# Reading a nanobody interface with ribosomal protein bS16

The target is bS16, a protein of the small ribosomal subunit, from Stenotrophomonas maltophilia. Its site is largely helical and mixes hydrophobic with charged side chains.

Target sequence: MVKIRLTRGGAKKRPFYHIIVTDVRSARDGRNIERVGFYNPVAQGGEKRIELDLARVDHWVKNGAQPTEKVRNLIKEATKSQAAAA

Starting nanobody: QVQLQESGGGLVQPGGSLRLSCAASGYDFEGFISNWVRQAPGEGREWVSGIYWFLGIEYYADSVKGRFTIARDNVKNTLYLLMDSLKSDDTAVYYCARRYYEYGKYTYRLYWGQGTQVTVSS

Predicted starting complex, target first:
Amino acid sequence: MVKIRLTRGGAKKRPFYHIIVTDVRSARDGRNIERVGFYNPVAQGGEKRIELDLARVDHWVKNGAQPTEKVRNLIKEATKSQAAAA
Amino acid sequence: QVQLQESGGGLVQPGGSLRLSCAASGYDFEGFISNWVRQAPGEGREWVSGIYWFLGIEYYADSVKGRFTIARDNVKNTLYLLMDSLKSDDTAVYYCARRYYEYGKYTYRLYWGQGTQVTVSS
């Protein structure tokens, strides 16, 4: 089973999350197949809050990967302006 | 070459319902955001609803939320808009528009259908 999930990076007081594709049958946390973006909840000064490679997300989802609820919400946030800008 | 063709428009009384369809031909368009956009006479285009194809994430303009439902059928490669509780303000040409997300640039390219007329009148 392949999932798209957040893993915490960054410093202890400065959270930063990688958005990764992982095989949940792996015996080890942190083993990822591909990093498809990031989420910076404390972004400031022109830093990007969310970055997603939607082409890679689409590829993995098409092949059965399941985003976690948090990742699904980040995808919705990242794509909302593009839906509305039609 | 991608081609989009809308159908299902027509004349309907206020309070009525319609189902619009947008058939896509060419390659599968899975993974793109697909949209309905409408244009009333003498007005600019207004985005109505969108769906992220693979995940089924739905987006609605406030003016149609609760009355319209977007759906897709992956087997038929067809986008739908189910319109209930129609009002005269919903009178417009309805277009299906498919967004292609350009990898690495966070930009997009739109492909448009020909449009289908919806008229809500007594």

All structures and binding effects here come from computation rather than measurement. Numbering is sequential along each chain, not by an antibody scheme, and residues are the binder's unless marked as the target's. Each design is built on, and compared with, the best so far, called the reference.

## 1. Ile33 to Thr, Arg99 to Gly

How do these edits affect the favourability of binding?

Result: Predicted favourability drops sharply. In the reference, Ile33 in CDR1 rests against target Thr79 and Ala83, while Arg99 in CDR3 only grazes the surface. The variant has no reliable pose, so contacts cannot apportion the loss.

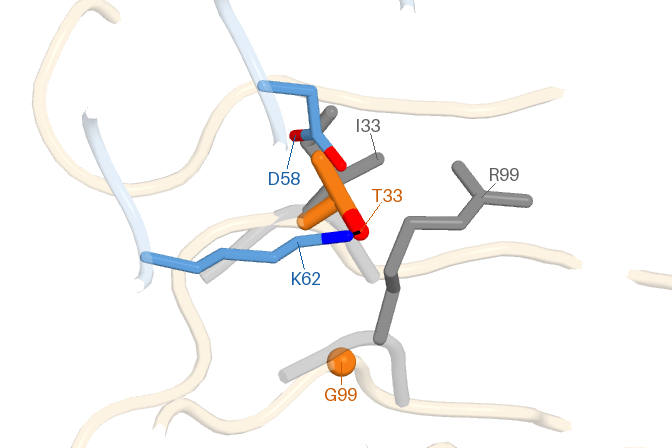
Ile33 to Thr and Arg99 to Gly, with the old binder overlaid on the new pose: old side chains gray, new ones orange, target Asp58 and Lys62 blue. These views use one predicted model apiece and draw its polar contacts as dashes; only those that persist from model to model count as bonds in the text.

## 2. Gly31 to Glu, Tyr52 to Phe, Ile57 to Thr, Tyr106 to Lys

Statement: these edits would impair recognition of the target. True?

Result: True; predicted recognition is severely impaired. The edits remove the Tyr52 hydroxyl, a likely partner for target Asp58, and shorten Ile57, which lies against target Arg72, Ile75 and Lys76. No dependable pose emerges, and no edit can be singled out.

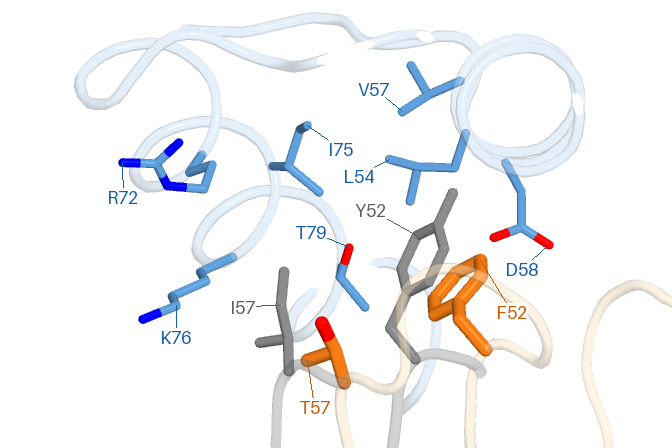
Tyr52 to Phe and Ile57 to Thr, with target Asp58, Arg72, Ile75 and Lys76.

## 3. Ile33 to Thr

What does this edit alone do to binding?

Result: It greatly impairs predicted binding, and the pose is uncertain. Smaller, more polar threonine may fail to replace isoleucine against target Thr79 and Ala83, support that the starting nanobody seems to need.

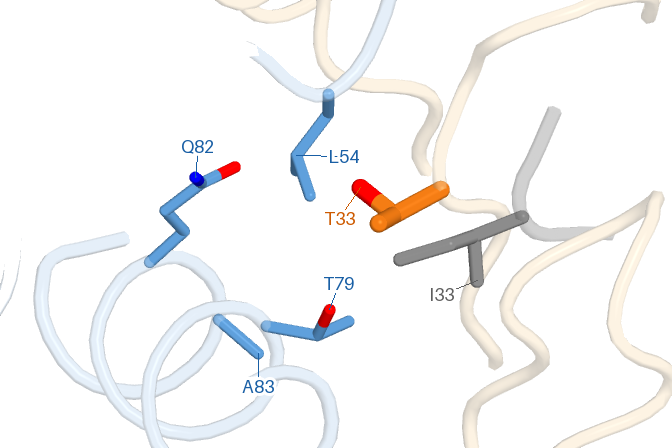
Ile33 to Thr, with target Leu54, Thr79, Gln82 and Ala83.

## 4. Tyr108 to Arg

Claim: this variant and the reference bind about equally. True or false?

Result: False; the variant is predicted to bind better and becomes the reference. Neither residue at this CDR3 position keeps a consistent target contact, so the contacts leave the gain unexplained.

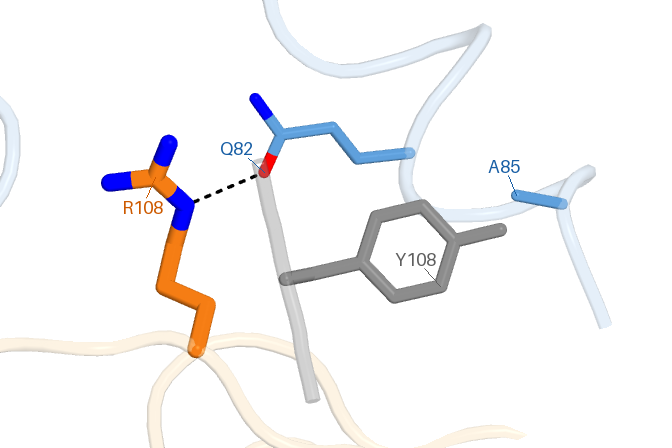
Tyr108 to Arg, with target Gln82 and Ala85.

## 5. Glu30 to Ser, Phe32 to Tyr, Arg99 to Ala, Tyr106 to Lys

Would these edits hurt how the binder sticks?

Result: No real effect is predicted, and the reference stays. Glu30's salt bridge to target Lys62 disappears, but Asp28 takes it over. Tyr32 hydrogen-bonds to target Gln82, and Lys106 pairs with target Glu51. Gains and losses may cancel.

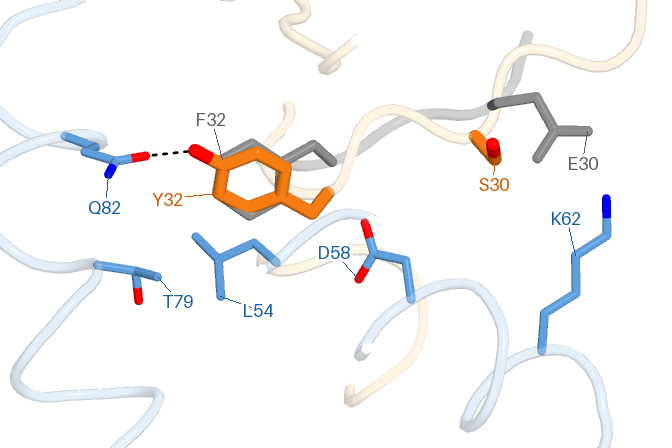
Phe32 to Tyr and Glu30 to Ser, with target Leu54, Asp58, Lys62 and Gln82.

## 6. Ile33 to Thr, Tyr52 to Phe, Phe54 to Ala, Arg99 to Gly

How is the favourability of binding affected?

Result: It is predicted to be about the same, so the reference stays. The pose shifts: Thr33 meets target Leu54, Phe52 reaches target Leu54 and Val57, and Ala54 meets target Val61. This packing may offset lost polar bonds to target Asp58, Lys62 and Ala83. The cost of Thr33 apparently depends on its surroundings.

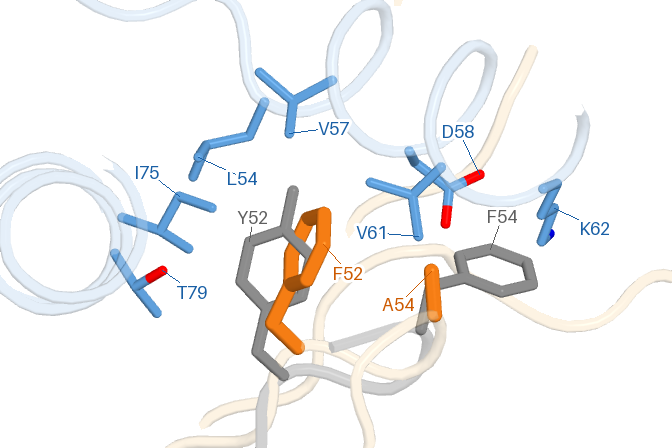
Tyr52 to Phe and Phe54 to Ala, with target Leu54, Val57, Asp58 and Val61.

## 7. Phe32 to Tyr

Statement: this edit would impair recognition. True?

Result: Not true; predicted recognition holds steady, and the edit is not kept. The ring stays against target Leu54 and adds a hydrogen bond to target Gln82, which may merely replace bonds to water.

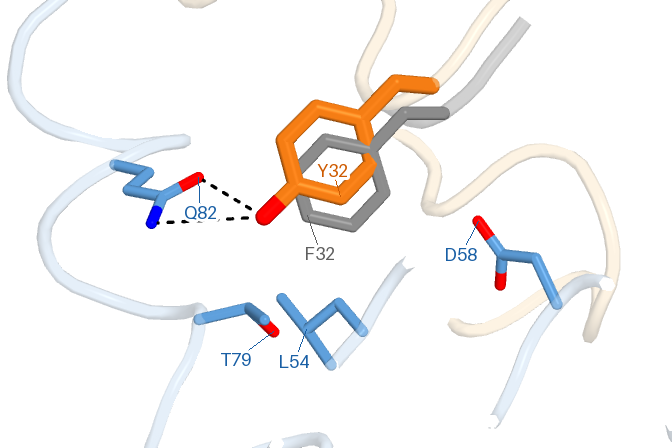
Phe32 to Tyr, with target Leu54, Asp58, Thr79 and Gln82.

## 8. Phe32 to Ile

What does this edit do to binding?

Result: It leaves predicted binding about unchanged, and the reference stands. Ile32 gives up target Leu54 and only brushes target Asp58. Tyr52 picks up the lost leucine contact, perhaps making the ring at position 32 dispensable.

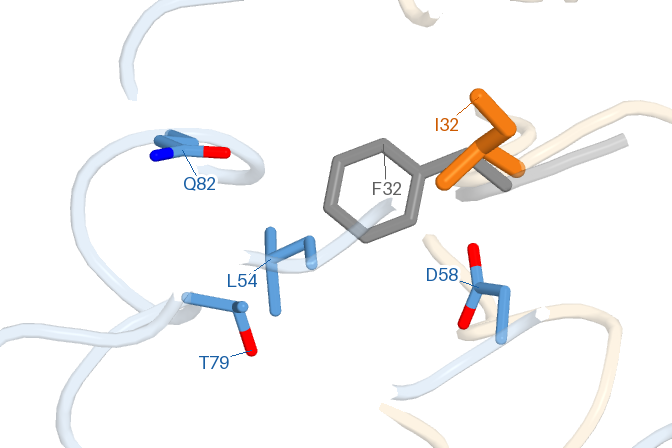
Phe32 to Ile, with target Leu54, Asp58, Thr79 and Gln82.

## 9. Phe54 to Lys

Claim: this variant and the reference bind about equally. True or false?

Result: False, narrowly; the variant is predicted to bind slightly better and becomes the reference. This CDR2 position trades packing against target Asp58 and Lys62 for target Val61. Gly31 gains a backbone hydrogen bond to target Lys62 as Glu30 loses its salt bridge. Lys54 forms no ion pair, so shedding the ring may matter more than adding charge.

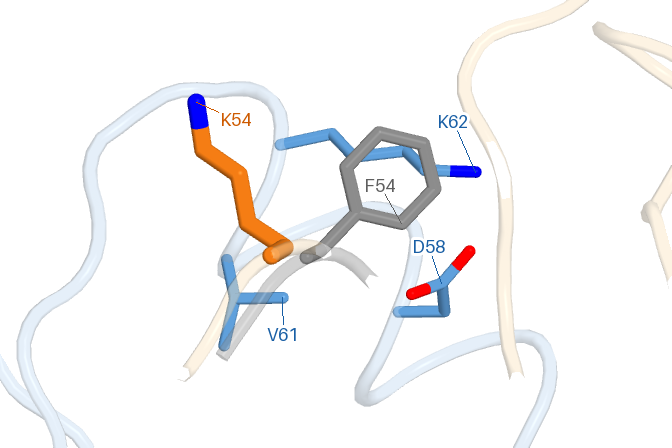
Phe54 to Lys, with target Asp58, Val61 and Lys62.

## 10. Leu55 to Asp, Ile57 to Glu, Glu58 to Asp, Tyr59 to Trp

Would these edits hurt how the binder sticks?

Result: Yes, they are predicted to hurt and are dropped. Asp55 and Glu57 form salt bridges with target Arg72, and Glu57 also with target Lys76. However, the pose shifts, Leu55's packing against target Val61, Pro67 and Ile75 vanishes, and Trp59 lacks tyrosine's hydrogen bond to target Thr79. The ion pairs seem not to repay these losses.

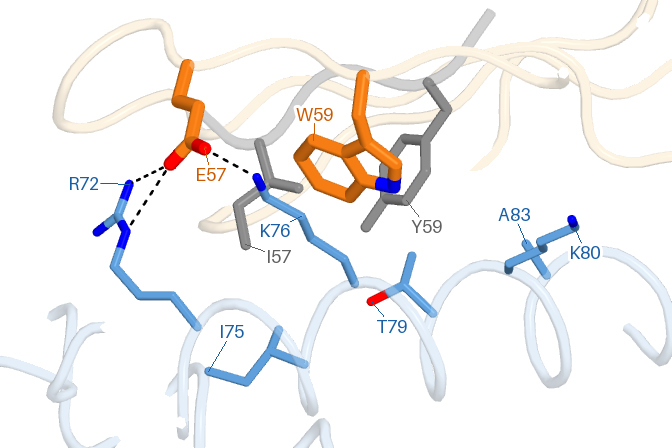
Tyr59 to Trp and Ile57 to Glu, with target Arg72, Lys76 and Thr79.

## 11. Gly31 to Glu, Ile33 to Ala

How does the favourability of binding respond?

Result: It falls steeply in the prediction, and the reference stays. Gly31's backbone bonds to target Lys62 in the reference, and Ile33 touches target Thr79 and Ala83. Alanine may be too short, or glutamate may constrain the loop, but no trustworthy pose is available to decide.

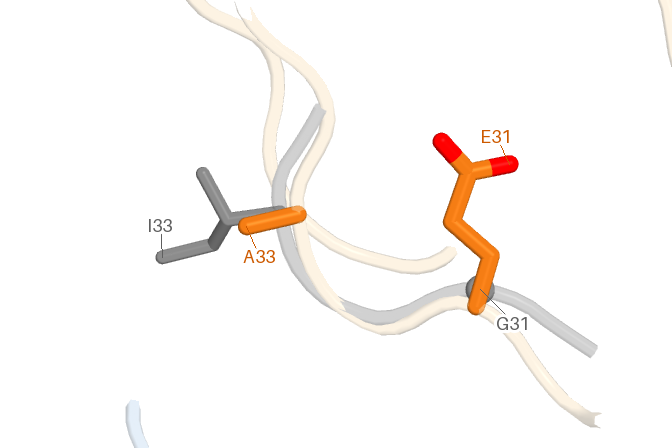
Ile33 to Ala and Gly31 to Glu, with the old binder overlaid on the new pose and no target residue near enough to draw.

## 12. Phe32 to Tyr, Ser34 to Gly, Lys54 to Ala, Leu110 to Met

Statement: these edits would impair recognition. True?

Result: Not true; predicted recognition improves, and this design becomes the reference. Ala54 keeps target Val61 and adds packing and a backbone hydrogen bond to target Asp58. Tyr32 extends to target Ala55, while Tyr52 now bonds to the backbone of target Leu54 and Asp58. Ile33 leaves target Thr79. A small residue at 54 may allow a closer fit, though Gly34 and Met110, which lack lasting contacts, could contribute indirectly.

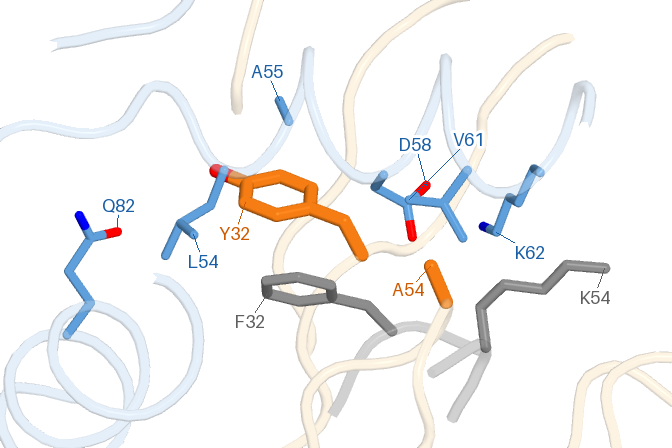
Phe32 to Tyr and Lys54 to Ala, with target Leu54, Ala55, Asp58 and Val61.

## 13. Glu30 to Ser, Gly31 to Glu, Tyr52 to Phe, Ile57 to Thr

What do these edits do to binding?

Result: They impair predicted binding and are set aside. Ser30 loses the salt bridge to target Lys62 that this reference has regained, and Thr57 loses target Lys76. Phe52 adds target Val57 but cannot make tyrosine's hydrogen bonds, while Glu31 preserves the backbone bond to target Lys62. Any of the losses could contribute.

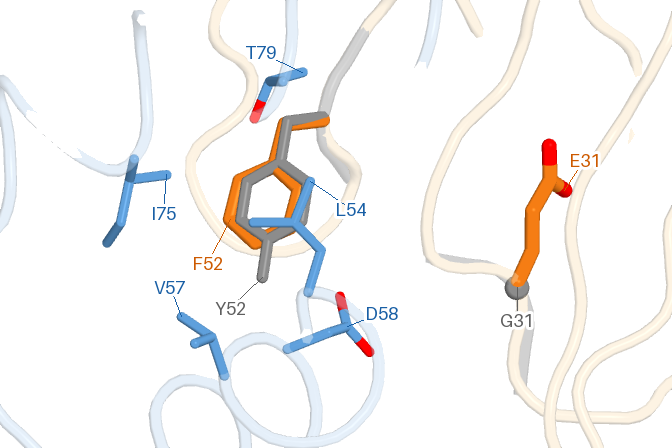
Tyr52 to Phe and Gly31 to Glu, with target Leu54, Val57, Asp58 and Ile75.

## 14. Glu30 to Ser, Trp53 to Leu

Claim: this variant and the reference bind about equally. True or false?

Result: False; the variant is predicted to bind worse and is not kept. Target Lys62 loses its salt bridge to Glu30, its packing with Trp53 and its backbone bond from Gly31. Because Ser30 is tolerated in design 5, suspicion falls on Leu53, although Asp28 supplies a substitute bridge in that earlier design.

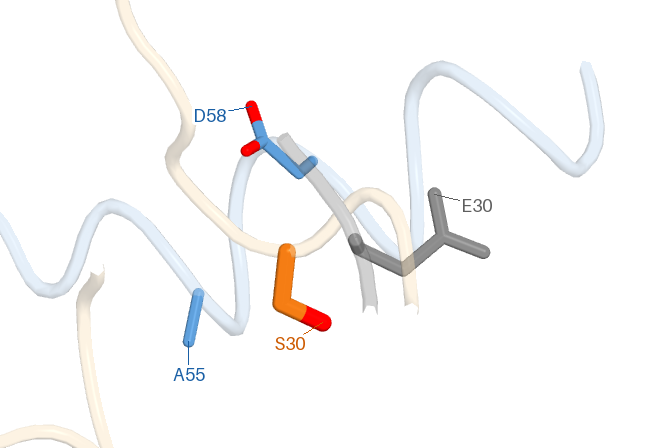
Glu30 to Ser, with the old binder overlaid on the new pose, and target Ala55 and Asp58.

## 15. Ile33 to Thr, Tyr52 to Phe

Would these edits hurt how the binder sticks?

Result: No, they are predicted to help, and both are kept. Ile33 only skims the target in this reference, so threonine probably has little packing to lose. Phe52 gives up its hydrogen bonds and target Thr79, retains target Leu54, Asp58 and Ile75, and adds target Val57. A nonpolar ring may suit this largely hydrophobic patch, but neither edit is isolated here.

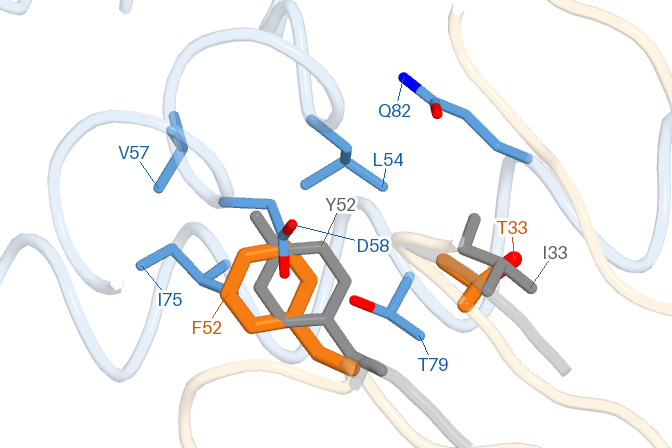
Tyr52 to Phe and Ile33 to Thr, with target Leu54, Val57, Asp58 and Ile75.

## The overall best

Design 15 is predicted to bind far better than the start, with a confidently modelled interface. It carries Phe32 to Tyr, Ile33 to Thr, Ser34 to Gly, Tyr52 to Phe, Phe54 to Ala, Tyr108 to Arg and Leu110 to Met.

Final sequence: QVQLQESGGGLVQPGGSLRLSCAASGYDFEGYTGNWVRQAPGEGREWVSGIFWALGIEYYADSVKGRFTIARDNVKNTLYLLMDSLKSDDTAVYYCARRYYEYGKYTRRMYWGQGTQVTVSS

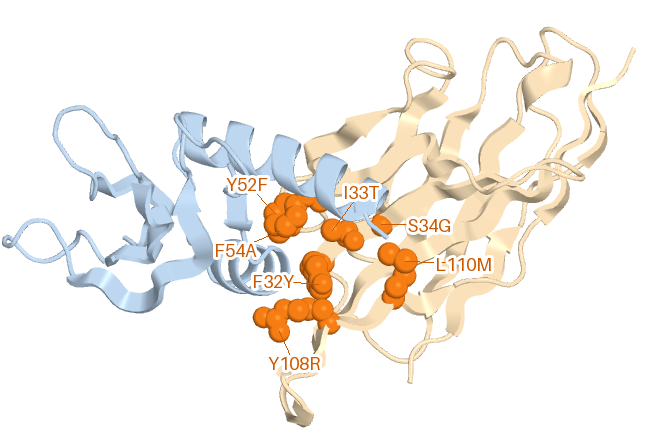
The whole final complex, with the target pale blue, the binder pale orange and side chains that differ from the start as orange spheres.

## What this target wants from a binder

The predictions favour a largely hydrophobic CDR2: an aromatic ring at 52 against target Leu54, Val57 and Ile75, a small residue at 54 beside target Asp58, and Leu55 on target Val61. Ile57 and Tyr59 cover the target's helical stretch from Arg72 to Ala83, where framework Trp47 joins them.

Around this core, Gly31's backbone bonds to target Lys62, and position 32 tolerates Phe, Tyr or Ile. Arginine is favoured at 108 and pairs with target Asp53 in the final model, although its benefit appears before that contact does.

The predictions disfavour edit sets that swap CDR2 packing for acidic residues, strip the partners of target Lys62, or include Glu31 or Thr57, neither of which is tested alone. Shrinking Ile33 is costly in some settings, and is tolerated here only in designs that also carry Phe52, Ala54 and Arg108.